The target is the Syd protein from Clostridium, possibly a single domain of it. Its site combines a helix rich in lysine and arginine with neighbouring strands and loops that expose nonpolar side chains. The binder is a 94-residue minibinder. All structures and binding effects described here are computational predictions, not experimental results.

Target sequence: MNIKDGMGEFFEKMLTGYEQTSQGLPMRPKTSIDKGEIFVGKENEDGWSRWKPIKKDTKEEFKNIENLLSITINNDIKEYFNSYWFLELKGDFKKKTITLEPVIPGRELKKFERKLKGYIEVHDGNNKYIPIGSEANTGYLIVMENSTGIIKLENHDTGKFRSISENLYELIANLEPVVIDFED

Starting binder: MEKITITVEVDEEMKEDIQELKEYLKAFGGSLETKDGKAKITLPAAVITIKVSKINGKDSVSGIKAKPNNGMKPKDKKRIEIALYLFLGYPKLV

Computed backbone of the complex, before any changes:
């Protein structure tokens, strides 16, 4: 099983869960710079639109980011960014609510690069870890130890790391989608 | 309604992110104004804790934490999550 298969399984569970909600699909506010292909139907009166994930048929090149930051990015991350376009990947895992980096049409690596560059800067140049998400209740970072692919939780209050998954596939495969009914 | 206002440095590469953030903020009662390489950002009332660290003599956002209050509606929680996500690349405070 590879990253793409794990993501596909997660999105199937997510979509099944949303079928039970009033709006039938996940929603988020739509902006003027958003590409329309991922959105489904019209915006509501608050500017929110339904969306669903789309399999990618293009491949992002990481060489520019790797040269800029003097790093070789773990292949699991490259597969993650090259599998789907999606606006949210959020699930419950061992009493944590984890949100992983979205892959948004037209902005695929821009936000990731900025986050990675900023992360390295605030860690005094330490490039061993790659931020890939956050824990919703604490704001603690979900990072990958780049050389091993091990997934860790970084407590930014103490600066300490704790391993939470052996790899990105295992993390994704064990996420239970967070489903929100926005009608209320 | 309580609001939090911060001002951060912005550059050419942040242009799309700033437009996206401005539109998200508008959708849930926040605001963003740009002038002279800076963005003044006002966020809806939620408990947002911003960790600030001094890096090369400048204050920079080095961590973000949110603690939604009891009874907050799912849409309001989602708006806060999106706003926190849009703090990209650990922006430098002015």
């Amino acid at each position: 099983m590879n990253i793409k298969d794990g993501m596909g399984e997660f999105f199937e569970k997510m979509l099944t869960g949303y079928e039970q909600t009033s709006q039938g699909l996940p929603m988020r506010p739509k902006t003027s710079i958003d590409k329309g292909e991922i959105f489904v139907g019209k915006e509501n009166e608050d500017g929110w639109s339904r969306w669903k994930p789309i399999k990618k048929d293009t491949k992002e090149e990481f060489k520019n980011i790797e040269n800029l930051l003097s790093i070789t990015i773990n292949n699991d991350i490259k597969e993650y960014f090259n599998s789907y376009w999606f606006l949210e990947l959020k699930g419950d895992f061992k009493k944590k609510t984890i949100t992983l980096e979205p892959v948004i049409p037209g902005r695929e690596l821009k936000k990731f690069e900025r986050k990675l560059k900023g992360y390295i800067e605030v860690h005094d140049g330490n490039n061993k870890y790659i931020p890939i998400g956050s824990e919703a209740n604490t704001g603690y970072l979900i990072v990958m130890e780049n050389s091993t692919g091990i997934i860790k939780l970084e407590n930014h209050d103490t600066g300490k790391f704790r391993s939470i998954s052996e790899n990105l596939y295992e993390l994704i495969a064990n996420l239970e989608p967070v489903v929100i009914d926005f009608e209320d | 309604m309580e609001k939090i206002t911060i001002t951060v440095e912005v550059d050419e590469e942040m242009k799309e992110d700033i437009q996206e953030l401005k539109e998200y903020l508008k959708a849930f009662g926040g605001s963003l104004e740009t002038k002279d390489g800076k963005a003044k950002i006002t966020l809806p009332a939620a408990v947002i804790t911003i960790k600030v660290s001094k890096i090369n003599g400048k204050d920079s956002v080095s961590g973000i934490k949110a603690k939604p209050n009891n009874g907050m509606k799912p849409k309001d929680k989602k708006r806060i999550e999106i706003a926190l996500y849009l703090f990209l690349g650990y922006p430098k405070l002015v």

At the start, the binder's first helix presents the acidic E16, D17 and E20 to a basic patch formed by target R28, R107, K110, K111 and R114. Binder loops reach target V122 in one region and target W48 and F182 in another. Each trial alters the running best, initially this starting design, and every substitution is in the binder.

Trial 1 makes D17Y/Q19L/Y24W in the first helix. Binder D17 forms a salt bridge with target R114, binder Q19 grazes target S32 and I33, and binder Y24 hydrogen-bonds to target R28. The variant ranks far lower. It cannot be placed reliably on the target, so its contacts are unknown, but adding bulk while removing an acid from a basic patch is a plausible cause.

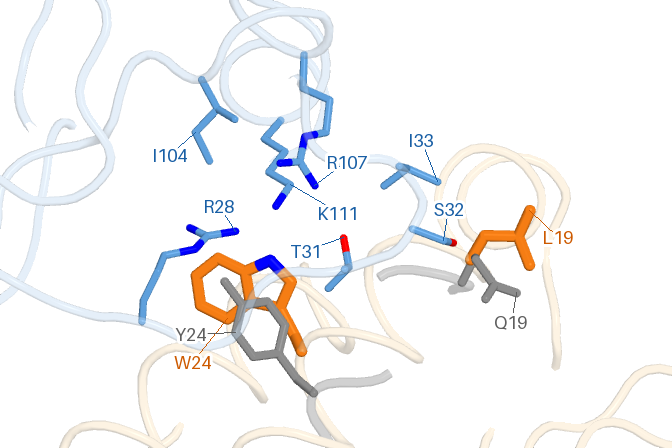
Y24W and Q19L on the earlier pose near target R28, S32 and I33, with old side chains gray, new ones orange and target residues blue. Here and below, any dashes link polar atoms that lie close in one sampled model; the discussion ignores those that don't recur across predictions.

Trial 2 combines S62A/A83S/L86Q. In the binder's loops, S62 rests against target V122 and A83 has no lasting contact, while L86 in the second helix brushes target K111. This set ranks higher and becomes the running best. The pose shifts: binder A62 meets target H156, Q86 makes backbone hydrogen bonds to target K111 and K115, and binder F87 gains one to target R114. Better seating of the second helix may be responsible, though no single substitution can be credited.

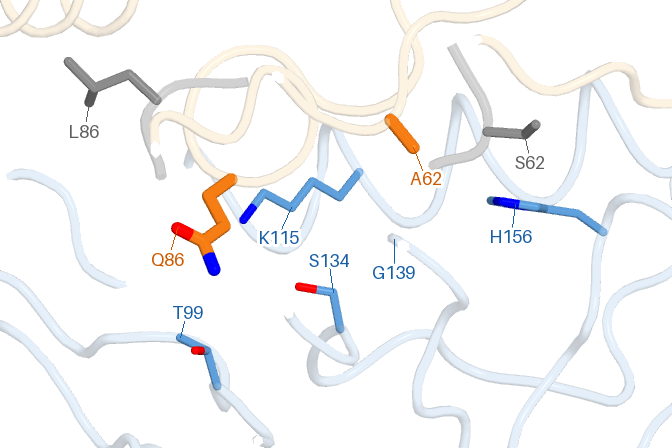
S62A and L86Q on the new pose, with target T99, K115, G139 and H156.

Trial 3 tests Q86Y, replacing the glutamine with those backbone bonds to target K111 and K115. The substitution is expected to hurt. Tyrosine lies against target K111, but the pose shifts and both bonds disappear, as does the bond from binder F87 to target R114. The ring is probably too bulky to let the helix settle.

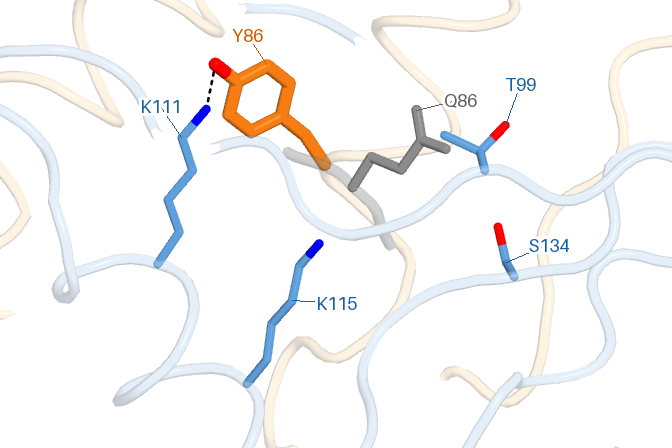
Q86Y beside target T99, K111, K115 and S134.

Trial 4 places D17W/A27W in the first helix. Binder D17 pairs with target K111 and R114, whereas binder A27 has no consistent partner. The design ranks far lower, and no dependable pose emerges. As in trial 1, exchanging the aspartate for an aromatic residue is a likely cause, although neither trial isolates it.

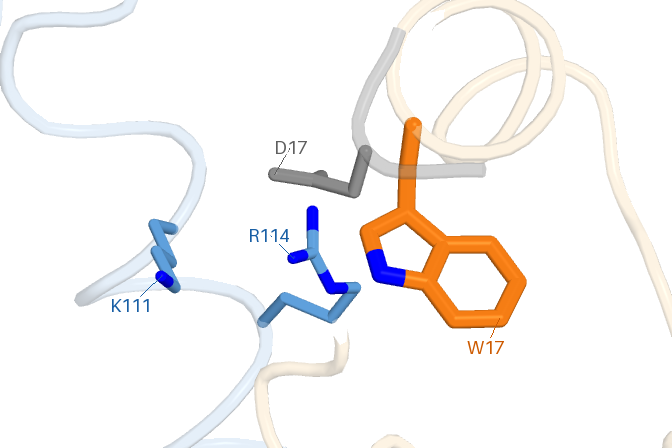
D17W with target K111 and R114.

Trial 5 changes three loop residues through R79F/Y90R/K92N. R79 skims target I180, binder Y90 lies on target Y119, V122 and L141, and binder K92 forms a salt bridge with target E121. The combination ranks lower. In a shifted pose, F79 makes only glancing contact, R90 keeps just target L141, and N92 disengages. Both the reduced nonpolar packing and the lost charge pair may contribute.

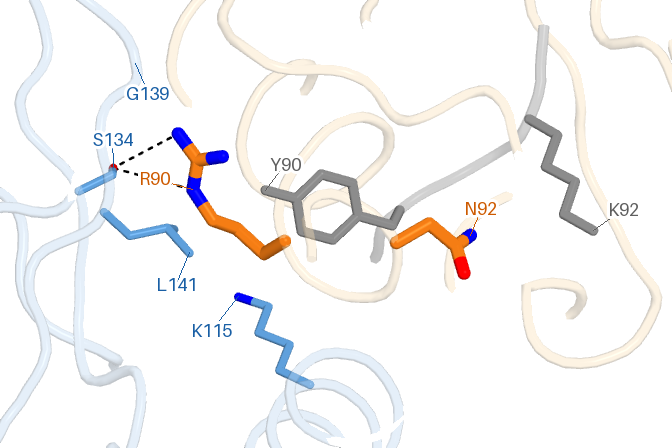
Y90R and K92N on the new pose, with target K115, S134, G139 and L141.

Trial 6 introduces M72P at a loop position with no stable target contact. It ranks far higher and is carried forward. The proline nestles against target M27, W48 and F182, and the adjacent binder K73 gains a backbone-to-backbone hydrogen bond with target E183. Because proline restricts backbone rotation, it probably holds the loop in a suitable shape while offering its ring to the aromatic patch.

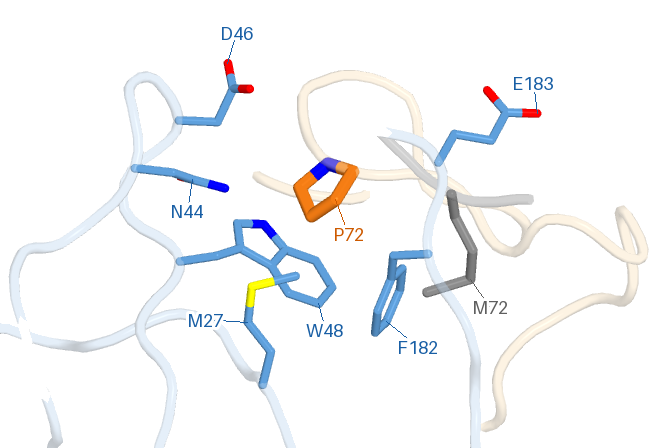
M72P on the new pose, with target M27, W48, F182 and E183.

Trial 7 makes K75H in the same loop. The lysine runs along target D181, F182 and E183, forming both a backbone hydrogen bond and a salt bridge with D181. Histidine ranks lower. It preserves the packing and backbone bond but loses the salt bridge, which suggests that charge matters here, since histidine is mostly uncharged at neutral pH.

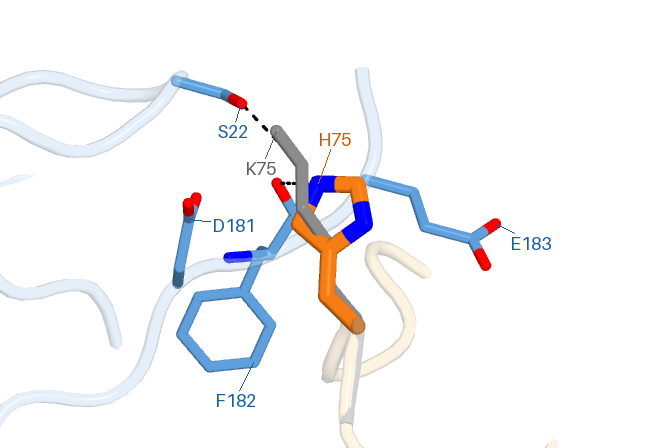
K75H beside target S22, D181, F182 and E183.

Trial 8 tests K75T/F87Y. Binder K75 pairs with target D181, and binder F87, in the second helix, has a backbone bond to target R114. Together the substitutions are expected to hurt. Y87 keeps its bond, while T75 hydrogen-bonds to the backbone of target D181 but cannot form a salt bridge. The missing charge is again the likelier explanation.

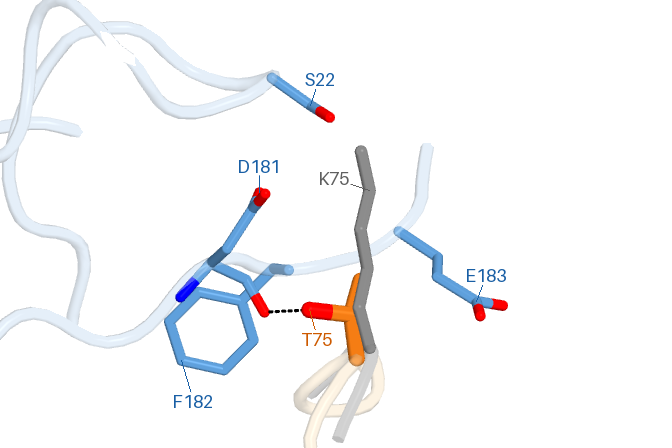
K75T beside target S22, D181, F182 and E183.

Trial 9 applies K75R/Y90F. Besides the lysine paired with target D181, this replaces a tyrosine that touches target L141 and H156 and bonds to the backbone of target G139. The ranking is essentially unchanged, so the running best stays. R75 retains the salt bridge, and F90 settles on target G118, Y119, V122 and L141. Either basic residue seems to serve at binder position 75, and the tyrosine hydroxyl appears dispensable.

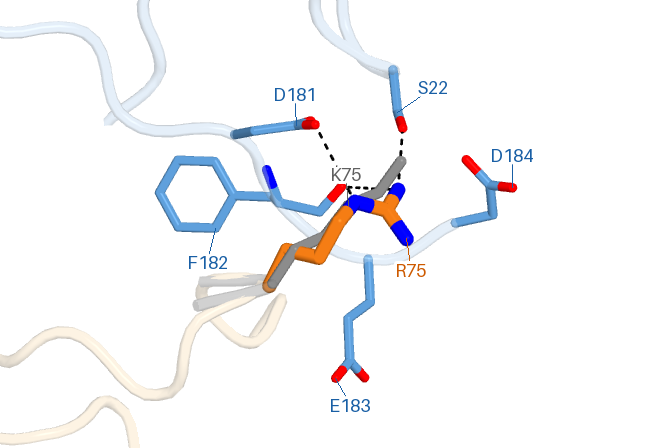
K75R with target S22 and D181 through D184.

Trial 10 makes G71D, at a loop glycine that lightly touches target D46 and W48. The variant ranks lower. Aspartate finds no steady partner, and binder I80 loses contact with target I180. The loop may need glycine's conformational freedom next to the proline, or the new acid may be repelled by target D46.

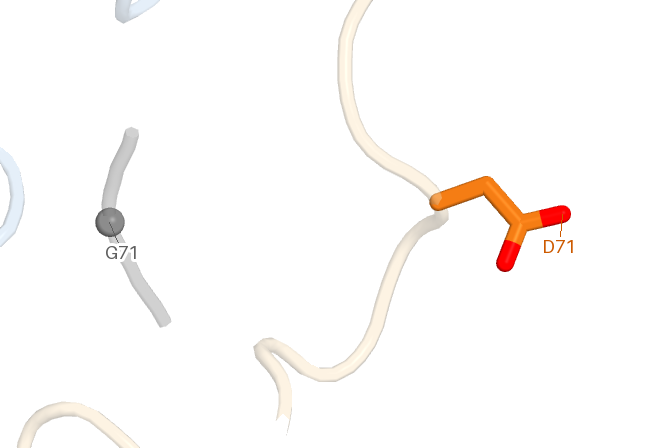
G71D on the new pose, with no target residue near enough to draw.

Trial 11 combines E16D/P72S. Binder E16 sits at the fringe of target I33, R107 and K110, while binder P72 rests on target M27, W48 and F182. This pair is expected to hurt. D16 remains peripheral, but S72 leaves the aromatic patch and the pose shifts. Given trial 6, losing the proline is the more probable cause.

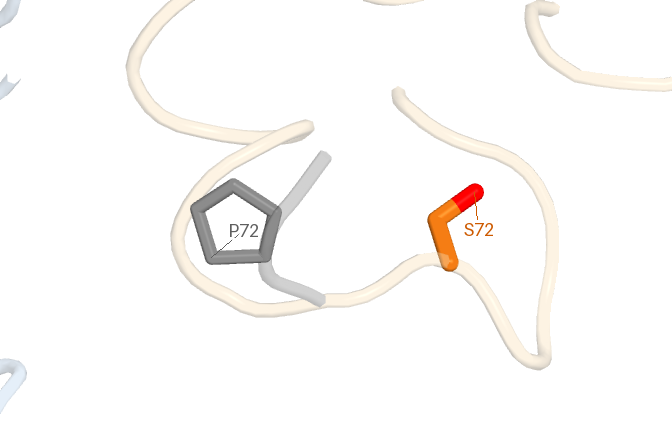
P72S on the new pose, with no target residue within drawing range.

Trial 12, Q86L, restores the original leucine in place of a glutamine that contacts target P102 and has backbone bonds to target K111 and K115. The design ranks about level, and Q86 is retained. Leucine touches target T99 and keeps the bond to target K115. The amide therefore seems unnecessary in this background, a warning against attributing the gain in trial 2 to glutamine alone.

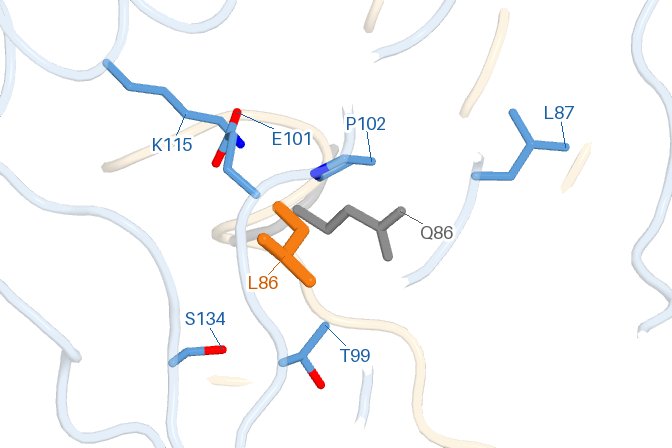
Q86L among target T99, E101, P102 and K115.

Trial 13 introduces G89D just past the second helix, where glycine grazes target R114 and K115. It is expected to hurt greatly. Aspartate presses against target R114 without forming a salt bridge, while binder E13 and D17 lose their bridges to target K117 and R107, respectively. Despite the nearby positive charges, this position probably lacks room for the side chain or needs a backbone shape that favors glycine.

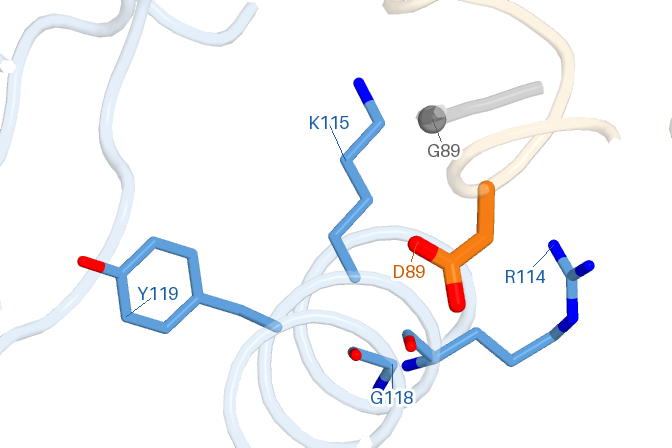
G89D beside target R114, K115, G118 and Y119.

Trial 14 makes I55E/E81M. The binder's loop residue I55 contacts target V122 and H156, and its strand residue E81 touches target A136 and forms a salt bridge with target K90. The result ranks far lower. The binder adopts a different pose in which neither new residue holds a contact. Charging a nonpolar contact and removing a charge pair could each be disruptive, and their effects cannot be separated.

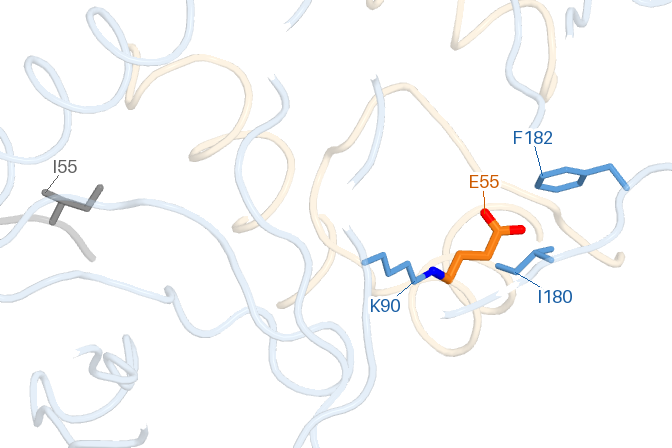
I55E on the new pose, with target K90, I180 and F182.

Trial 15 tests N56D/P72M/Y85F. Binder N56 bonds to the backbone of target V122, binder P72 occupies the aromatic patch, and binder Y85 lies against target K115, G133, S134 and L141. These substitutions rank far lower together. The pose shifts, D56 and M72 both disengage, and F85 keeps some packing but loses the backbone bond to target K115. Reversing the proline substitution probably explains much of the drop, though the others may add to it.

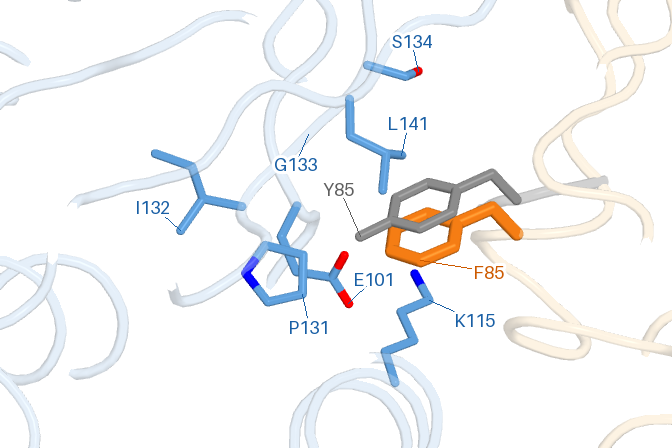
Y85F among target K115, P131, G133, S134 and L141.

Trial 16 combines Y24N/I55K. The tyrosine covers target R28 and P29, and the isoleucine contacts target V122 and H156. The design ranks lower. N24 retains only target P29, and K55 only target V122. Replacing an aromatic ring and a branched hydrocarbon with polar side chains likely thins the packing at both sites.

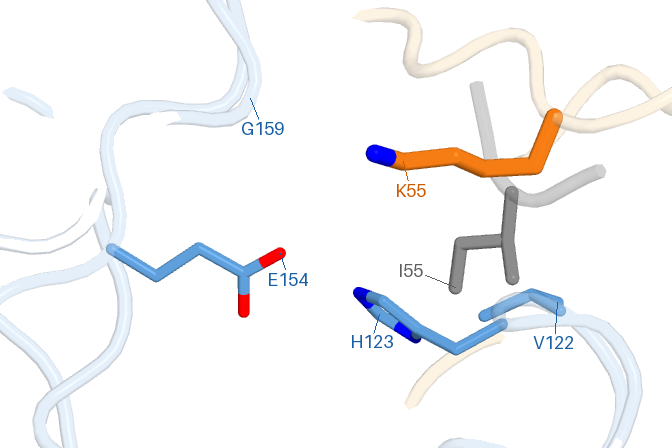
I55K on the new pose, with target V122, H123, E154 and G159.

Trial 17 makes F87D, where phenylalanine engages target R114 through a backbone hydrogen bond. The substitution is expected to hurt. Aspartate gains a salt bridge with target K115, but the backbone bond is lost, along with a hydrogen bond from binder K65 to target N137. The new charge pair apparently does not compensate for disturbing the second helix's fit.

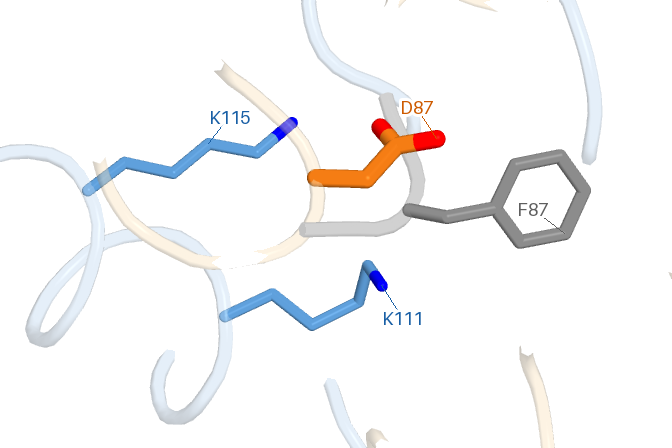
F87D with target K111 and K115.

Trial 18 applies E23D/Y90P. Binder E23 touches target T31 and hydrogen-bonds to target S32, while binder Y90 contacts target G139, L141 and H156. The pair ranks higher and becomes the running best. D23 preserves the bonds to target S32 with a shorter side chain, and P90 sits against target G118 and V122. Both may offer contacts at a smaller cost in flexibility, but neither is tested alone.

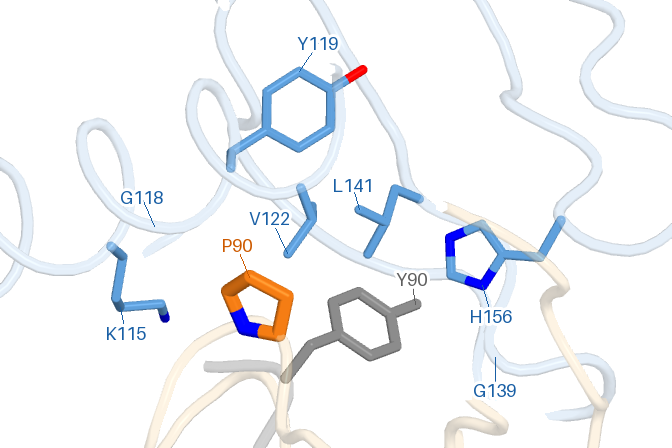
Y90P among target G118, V122, G139, L141 and H156.

The overall best design carries E23D/S62A/M72P/A83S/L86Q/Y90P and ranks far higher than the start, with a confidently predicted interface.

Final binder: MEKITITVEVDEEMKEDIQELKDYLKAFGGSLETKDGKAKITLPAAVITIKVSKINGKDSVAGIKAKPNNGPKPKDKKRIEISLYQFLGPPKLV

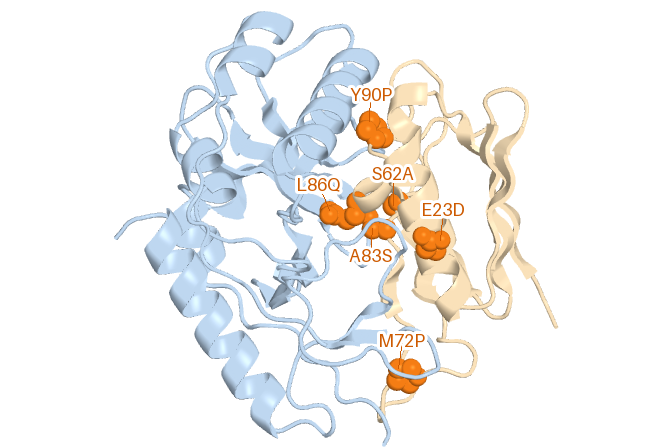
The final complex, with the target pale blue, the binder pale orange and side chains that differ from the start as orange spheres.

For this target, the predictions favor an acidic first helix, with binder D17 and E20 facing the patch of target R28, R107, K111 and R114. On the same helix, position 23 supplies a hydrogen-bond acceptor for target S32, and binder Y24 covers target P29. The clearest single gain comes from proline at binder position 72, against target M27, W48 and F182. Nearby, position 75 favors lysine or arginine to pair with target D181.

The binder's second helix is best kept close enough for backbone hydrogen bonds to target K111, R114 and K115, with glutamine or leucine at binder position 86. Evidence from combined substitutions also supports nonpolar residues against target V122, such as binder I55 and P90, and an acid at binder position 81 opposite target K90.

The predictions disfavor tyrosine at binder position 86 and, less directly, aromatic residues at position 17. They also argue against aspartate in place of binder G71, F87 or G89. Even on this basic surface, a negative charge is expected to help only where it leaves the backbone fit and packing intact.